Substitutions in a nanobody against a Photobacterium angustum winged helix protein

The site posed a mixed chemical problem: helices bearing leucine, isoleucine and valine lay beside polar loops and charged side chains, and a binder had to accommodate both kinds of surface. The target was a winged helix-turn-helix domain-containing protein from Photobacterium angustum, possibly just one domain of it, and the binder was a 125-residue nanobody. All structures and all changes in binding were computed, and none was confirmed by measurement.

Target sequence: MLNNYRIKNVTFCSNRAVLSNGEQQQELNFTEAKLLEILLSKVNETVLKETLKEFAWQHTVVTDSSLTKSIAKLRKALVFFFRG

Starting nanobody: QVQLVESGGGSVQAGGSLRLSCAASGSVSSIEMFGWFRQAPGKEREGVAALDTYYGDTYYANSVKGRFTVSLDNAKNTVYLQMNSLKPEDTALYYCAASREDFFGPLSEFFYDYWGQGTQVTVSA

Numbering ran sequentially along each chain and followed no antibody scheme. At the start, the nanobody's CDR3 loop made most of the contacts. Its Phe103, Phe104, Phe110 and Phe111 lay against the target's helices, while Glu101, Asp102 and Asp113 formed salt bridges among the target's Lys8, Arg75 and Arg83. The nanobody's framework met the target loop at Thr46 and Leu48. Each variant was made from, and compared with, the best design so far, called the incumbent.

1. When introduced into this binder, Arg100→Lys had no appreciable effect on predicted binding. Arg100 in CDR3 had sat near a like charge, the target's Arg83, whereas the lysine made no lasting contact. Any relief of repulsion was apparently too small to matter, and the starting design remained the incumbent.

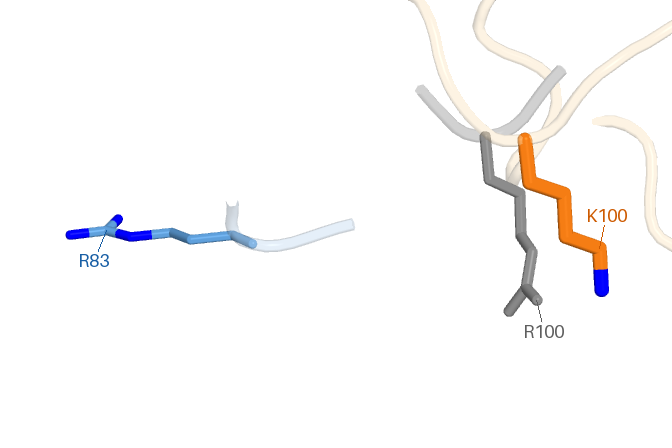
Arg100→Lys near the target's Arg83, with the old side chain gray, the new one orange and target residues blue. These views use one predicted model apiece and draw its polar contacts as dashes; the text follows the consensus of the predictions, so the two can differ.

2. As for the Leu107→Asp + Phe111→Arg variant, it was predicted to bind worse. In CDR3, Leu107 had rested on the target's Asn44, and Phe111 on its Leu39, Ile71 and Arg75. The variant could not be placed reliably on the target. An arginine facing hydrocarbon and another arginine was a plausible liability, but the two substitutions were not separated. Neither was kept.

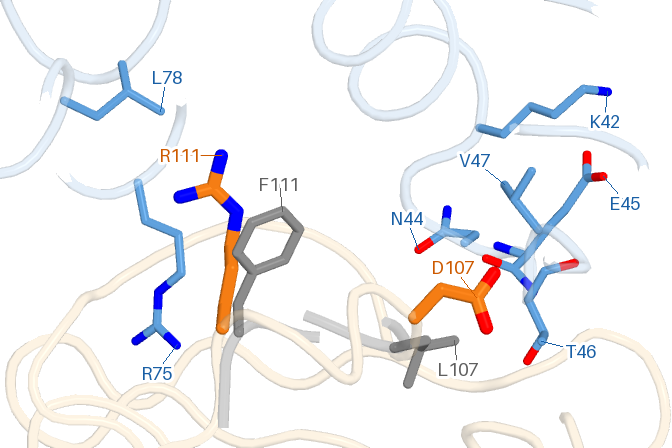
Leu107→Asp + Phe111→Arg, laid onto the earlier pose, with target residues including Asn44, Arg75 and Leu78.

3. According to the prediction, Val28→Thr + Pro106→Gln made the binder no better or worse at holding the target. Position 28 in CDR1 had no stable contact either way. Pro106 had grazed the target's Val43, while the glutamine hydrogen-bonded to the backbone of target Leu39. The binder's Phe104 gained packing on the target's Lys8 and Phe82, but Asp102 lost its salt bridge to Lys8. Gains and losses may have cancelled, and the incumbent stood.

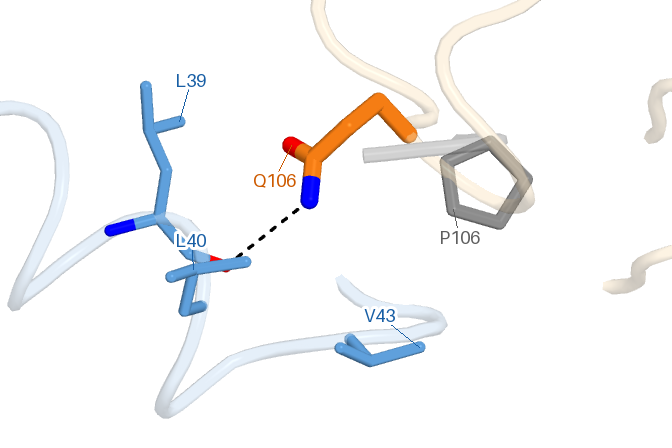
Pro106→Gln with the target's Leu39, Leu40 and Val43.

4. Against the target, Phe110→Asp made for a worse binder in the model. This CDR3 ring had lain against the target's Lys49, Leu52 and Ile71, with a backbone hydrogen bond to Arg75. No dependable binding geometry emerged for the variant. A short carboxylate probably could not replace the ring's nonpolar contact, even with a lysine nearby, and Phe110 stayed.

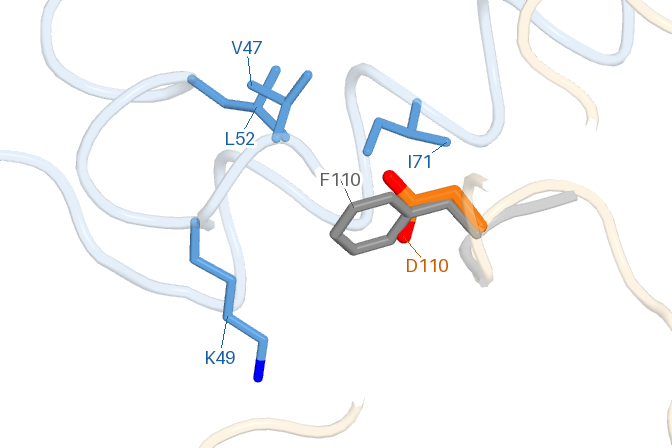
Phe110→Asp, laid onto the earlier pose, with the target's Val47, Lys49, Leu52 and Ile71.

5. Variant Tyr112→Phe was predicted to behave much like the incumbent. Tyr112 in CDR3 had only brushed the target's Arg75, so its hydroxyl may have contributed little. The variant's placement was uncertain, however, and contacts could not explain the tie. The tyrosine was retained.

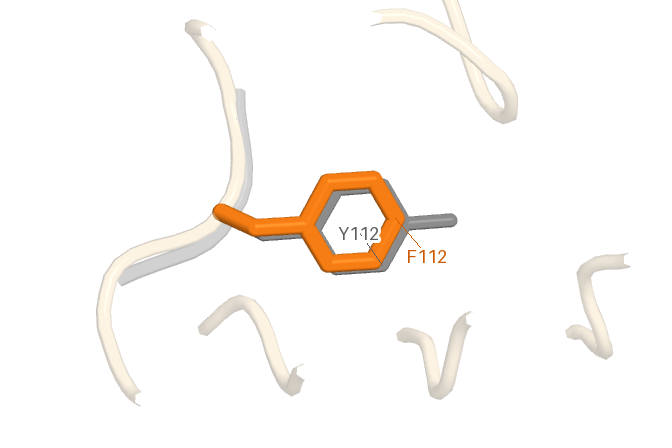
Tyr112→Phe, with no target residue close enough to be drawn.

6. When introduced into this binder, Gly105→Phe improved predicted binding. The CDR3 glycine had scarcely reached the target's Val43, whereas the new ring settled on its helical Leu36, Leu39 and Leu40. The neighboring Phe104 also picked up the target's Ile7. Covering these leucines with a large nonpolar side chain was the likely source of the gain, and this variant became the incumbent.

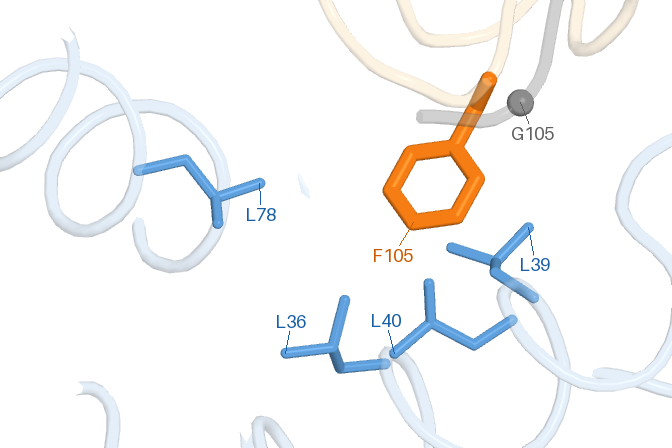
Gly105→Phe with the target's Leu36, Leu39, Leu40 and Leu78.

7. With the Ser108→Thr variant, predicted binding was about the same. Ser108 in CDR3 had been in marginal contact with the target's Leu39, and threonine, larger by a methyl group, packed against it. So small an addition seemed to offer little, and it was not carried forward.

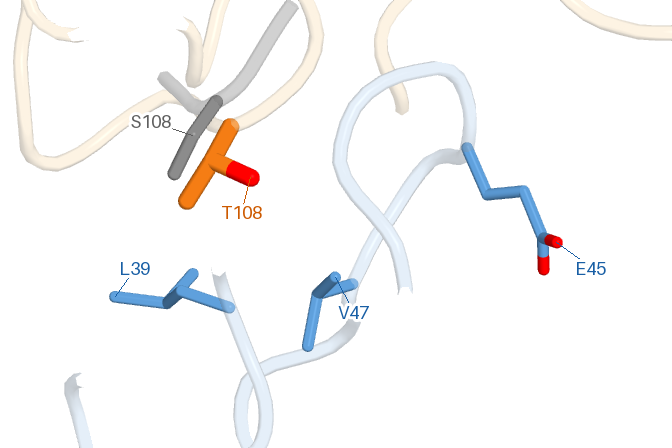
Ser108→Thr with the target's Leu39, Glu45 and Val47.

8. According to the prediction, Leu107→Tyr made the binder far better at holding the target. Leucine had touched only Asn44 of the target loop, while tyrosine spanned Asn44 and Glu45, and a backbone hydrogen bond to Thr46 appeared. The binder's Asp102 added a backbone hydrogen bond to target Lys8, and Phe104 lost its packing on Ile7. A broad ring with a polar tip plausibly suited this polar loop better than a purely aliphatic group. Tyr107 joined Phe105 in the incumbent.

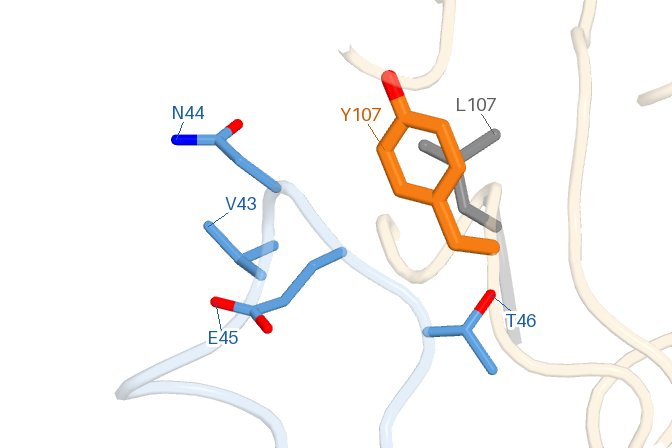
Leu107→Tyr with the target's Val43, Asn44, Glu45 and Thr46.

9. Against the target, Phe110→Glu made for a far worse predicted binder. In the incumbent, the ring contacted the target's Lys49, Leu52, Leu67 and Ile71, and the variant yielded no trustworthy complex. Glutamate's extra reach over aspartate offered no rescue, which suggested that this largely nonpolar patch disfavored a carboxylate of either length. It was discarded.

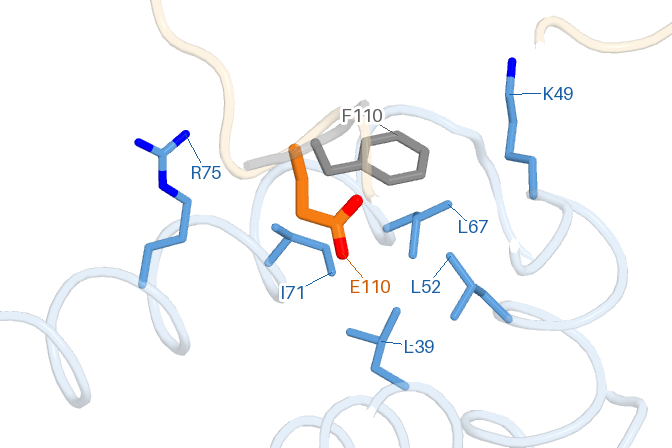
Phe110→Glu, laid onto the earlier pose, with target residues including Lys49, Leu52, Leu67 and Ile71.

10. Variant Tyr107→Ser behaved as a severely compromised binder in the model. Serine kept contact with the target's Glu45 but lost both the packing on Asn44 and the backbone hydrogen bond to Thr46. A regained salt bridge from Asp102 to target Lys8 did not compensate. A hydroxyl alone appeared insufficient without the ring's breadth, and Tyr107 stayed.

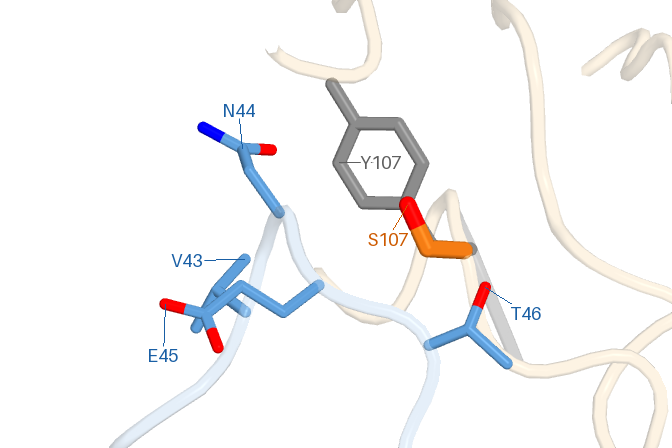
Tyr107→Ser with the target's Val43, Asn44, Glu45 and Thr46.

11. When introduced into this binder, Phe104→Pro improved predicted binding. Although Phe104 had begun on the target's Leu36 and Leu78, by now it only skimmed Ile7 and Val43. Proline packed against Ile7 in the target's strand, and the binder's Tyr107 gained contact with Val43. Proline restricts backbone rotation, so it may have steadied CDR3 while replacing an underused ring. This variant became the incumbent.

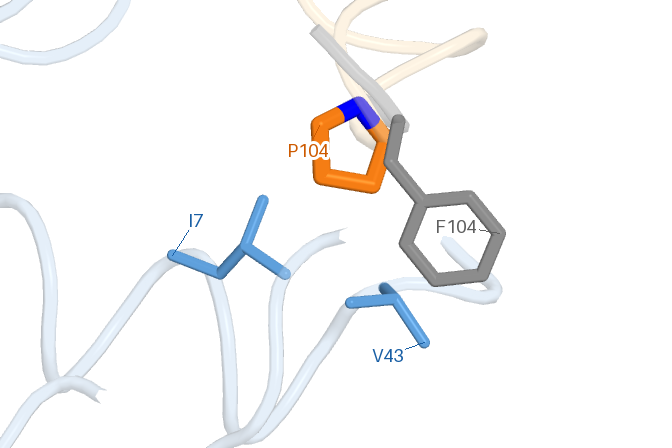
Phe104→Pro with the target's Ile7 and Val43.

12. As for the Glu101→Leu + Pro106→Thr variant, it was predicted to bind far worse. Leu101 touched the target's Arg75, Val79 and Phe82, where glutamate had packed only on Val79, and Thr106 lost proline's faint contact with Val43. Phe105 gained target Leu78, and Phe111 a backbone hydrogen bond to Arg75. However, Phe103 lost the target's Arg75 and Val79, Tyr107 lost its bond to Thr46, and the binder's Arg100 came near the like-charged Arg75. The loop seemed to have shifted unfavorably, though neither substitution could be blamed alone. Both were dropped.

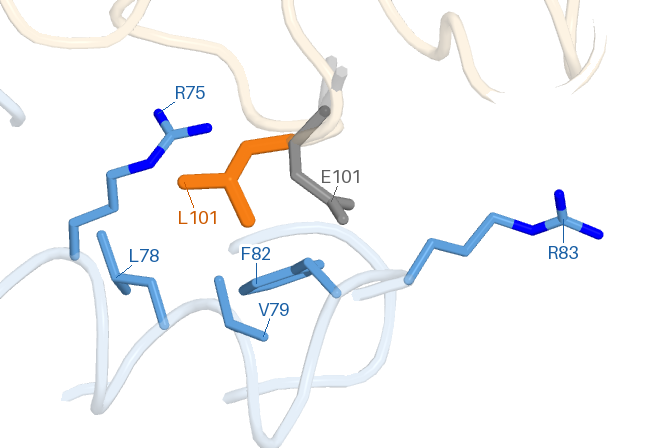
Glu101→Leu with the target's Arg75, Leu78, Val79, Phe82 and Arg83.

13. According to the prediction, Phe105→Tyr + Phe111→Asp made the binder far worse at holding the target. Phe105 had covered the target's Leu36, Leu39 and Leu40, and Phe111 its Leu39, Ile71 and Arg75. The variant had no well-defined position on the target. Both substitutions put polar groups where nonpolar contacts had been, and the charged one was the likelier culprit, but neither was isolated. The incumbent was unchanged.

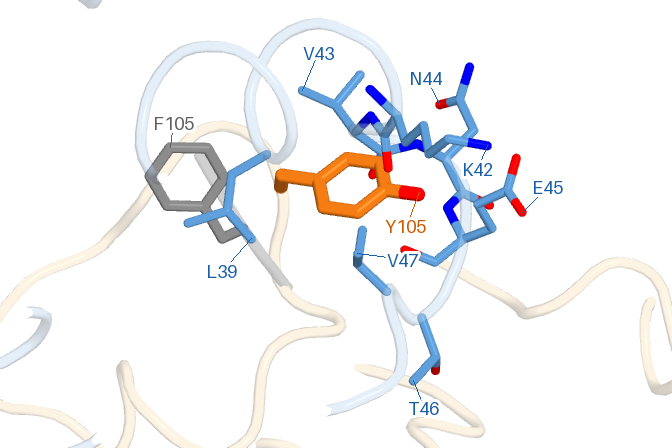
Phe105→Tyr, laid onto the earlier pose, with target residues including Leu39, Lys42 and Val43.

14. Against the target, Pro104→Leu made for a worse predicted binder. Leucine still packed on the target's Ile7, but the binder's Phe103 lost contact with target Arg75, while Glu101 regained a salt bridge to it. Since both leucine and phenylalanine trailed proline here, backbone shape probably mattered more than nonpolar bulk. Pro104 was kept.

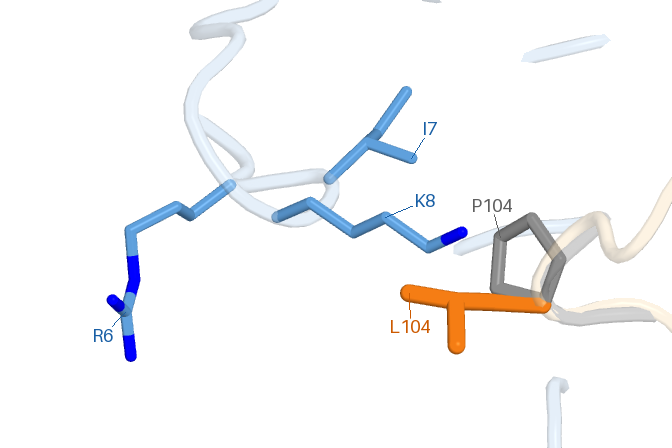
Pro104→Leu with the target's Arg6, Ile7 and Lys8.

15. Variant Phe103→Asn behaved as a weaker binder in the prediction. This CDR3 ring had nestled among the target's Arg75, Leu78, Val79 and Phe82, whereas asparagine held no lasting contact. The small amide presumably left that mostly nonpolar surface uncovered, and a salt bridge from Glu101 to Arg75 did not make up the loss. Phe103 stayed.

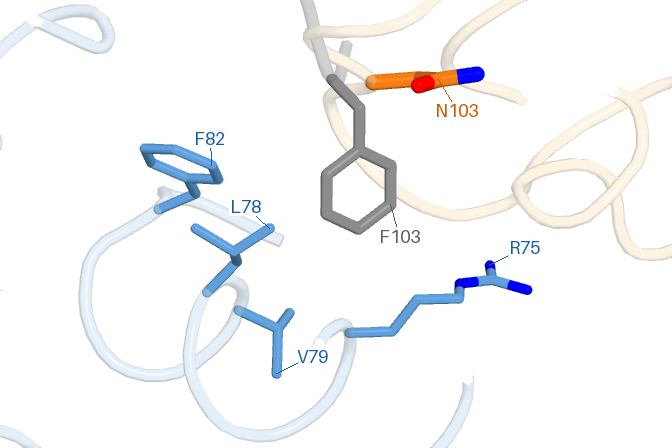
Phe103→Asn with the target's Arg75, Leu78, Val79 and Phe82.

16. When introduced into this binder, Phe105→Lys greatly impaired predicted binding. The ring had covered the target's Leu36, Leu39 and Leu40, and without it no reliable arrangement of the complex was found. Lysine has a hydrocarbon stem, but its charged tip would be costly to bury among leucines. It was not adopted.

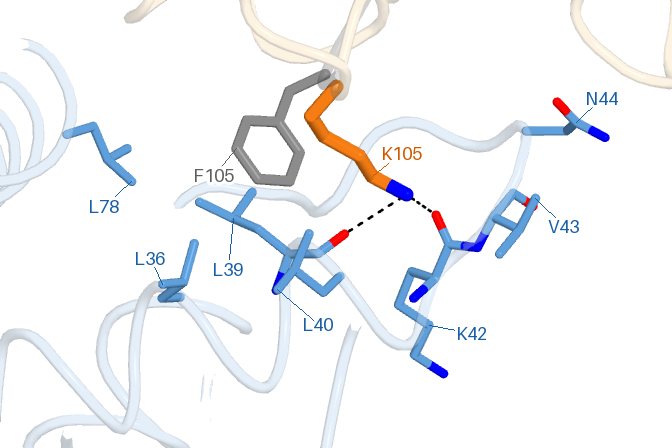
Phe105→Lys with target residues including Leu36, Leu39, Leu40 and Lys42.

17. With the Phe105→Asp variant, predicted binding was far worse. The ring on the same target leucines gave way to a short carboxylate, and the binding geometry was again unresolved. Losses with both charges suggested a need for nonpolar surface rather than for a particular sign of charge. Phe105 remained.

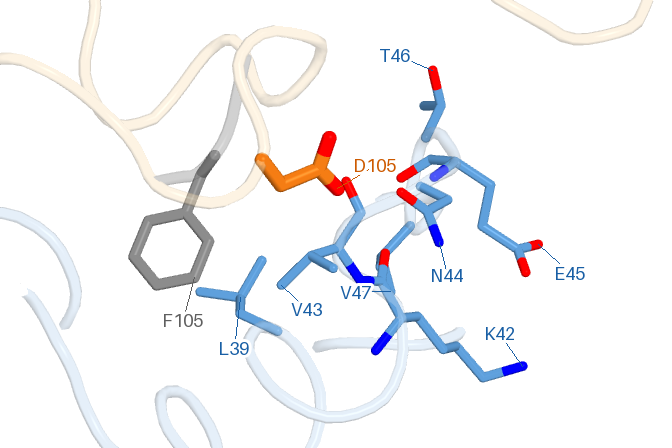
Phe105→Asp, laid onto the earlier pose, with target residues including Leu39, Lys42 and Val43.

18. According to the prediction, Tyr55→Asp + Phe110→Tyr made the binder better at holding the target. Position 55 in CDR2 had no stable contact before or after. Tyr110 gave up packing on the target's Lys49 but kept Leu52, Leu67, Ile71 and the backbone hydrogen bond to Arg75. The binder's Glu32 in CDR1 and Asp52 in CDR2 formed new salt bridges with target Arg83, and Glu32 also packed against it. These may have supplied the gain, but neither substitution could be credited alone. Both were carried forward.

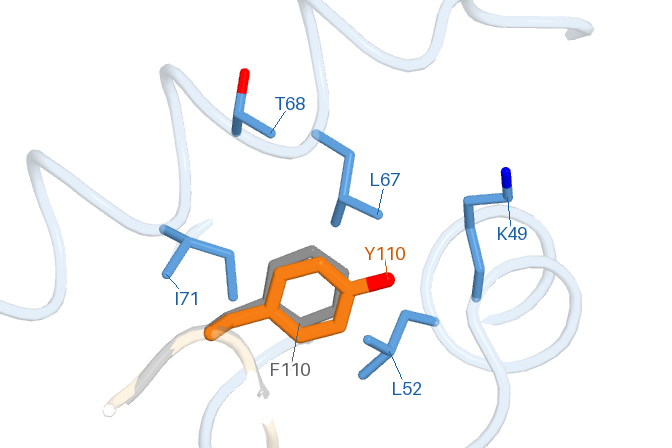
Phe110→Tyr with the target's Lys49, Leu52, Leu67, Thr68 and Ile71.

This last incumbent was the best design overall, carrying Tyr55→Asp + Phe104→Pro + Gly105→Phe + Leu107→Tyr + Phe110→Tyr. It was predicted to bind far better than the starting nanobody, with a confidently modelled interface.

Final nanobody: QVQLVESGGGSVQAGGSLRLSCAASGSVSSIEMFGWFRQAPGKEREGVAALDTYDGDTYYANSVKGRFTVSLDNAKNTVYLQMNSLKPEDTALYYCAASREDFPFPYSEYFYDYWGQGTQVTVSA

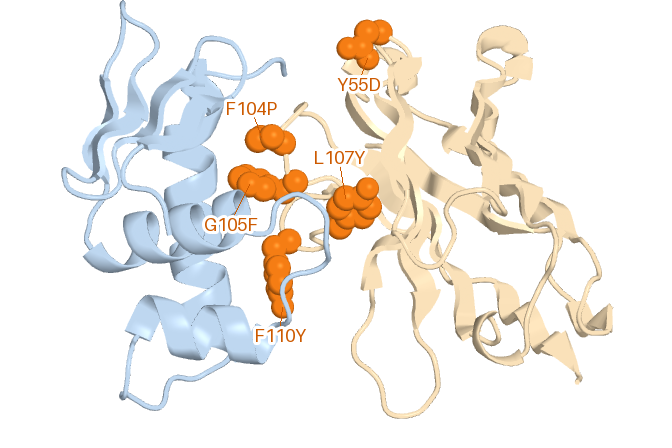
The whole final complex, with the target pale blue, the binder pale orange and side chains that differ from the start as orange spheres.

For this target, the predictions favored aromatic CDR3 side chains on the nonpolar helical surface: Phe103 on the target's Leu78, Val79 and Phe82, Phe105 on its Leu36, Leu39 and Leu40, and a ring at 110 on its Leu52, Leu67 and Ile71. Phe111 on the target's Leu39 and Ile71 belonged with these, although it was only replaced alongside other substitutions. The predictions also favored tyrosine at 107 along the target's Asn44 to Thr46 loop, and proline at 104 once Phe105 and Tyr107 were present. Acidic groups sat opposite the target's basic residues in the final model, with the binder's Glu101 and Asp113 at Arg75, Asp102 at Lys8 and Arg83, and Glu32 and Asp52 at Arg83, though none was tested singly. What the predictions disfavored was charge at binder positions 105 and 110, and small polar side chains in place of the rings at 103 and 107.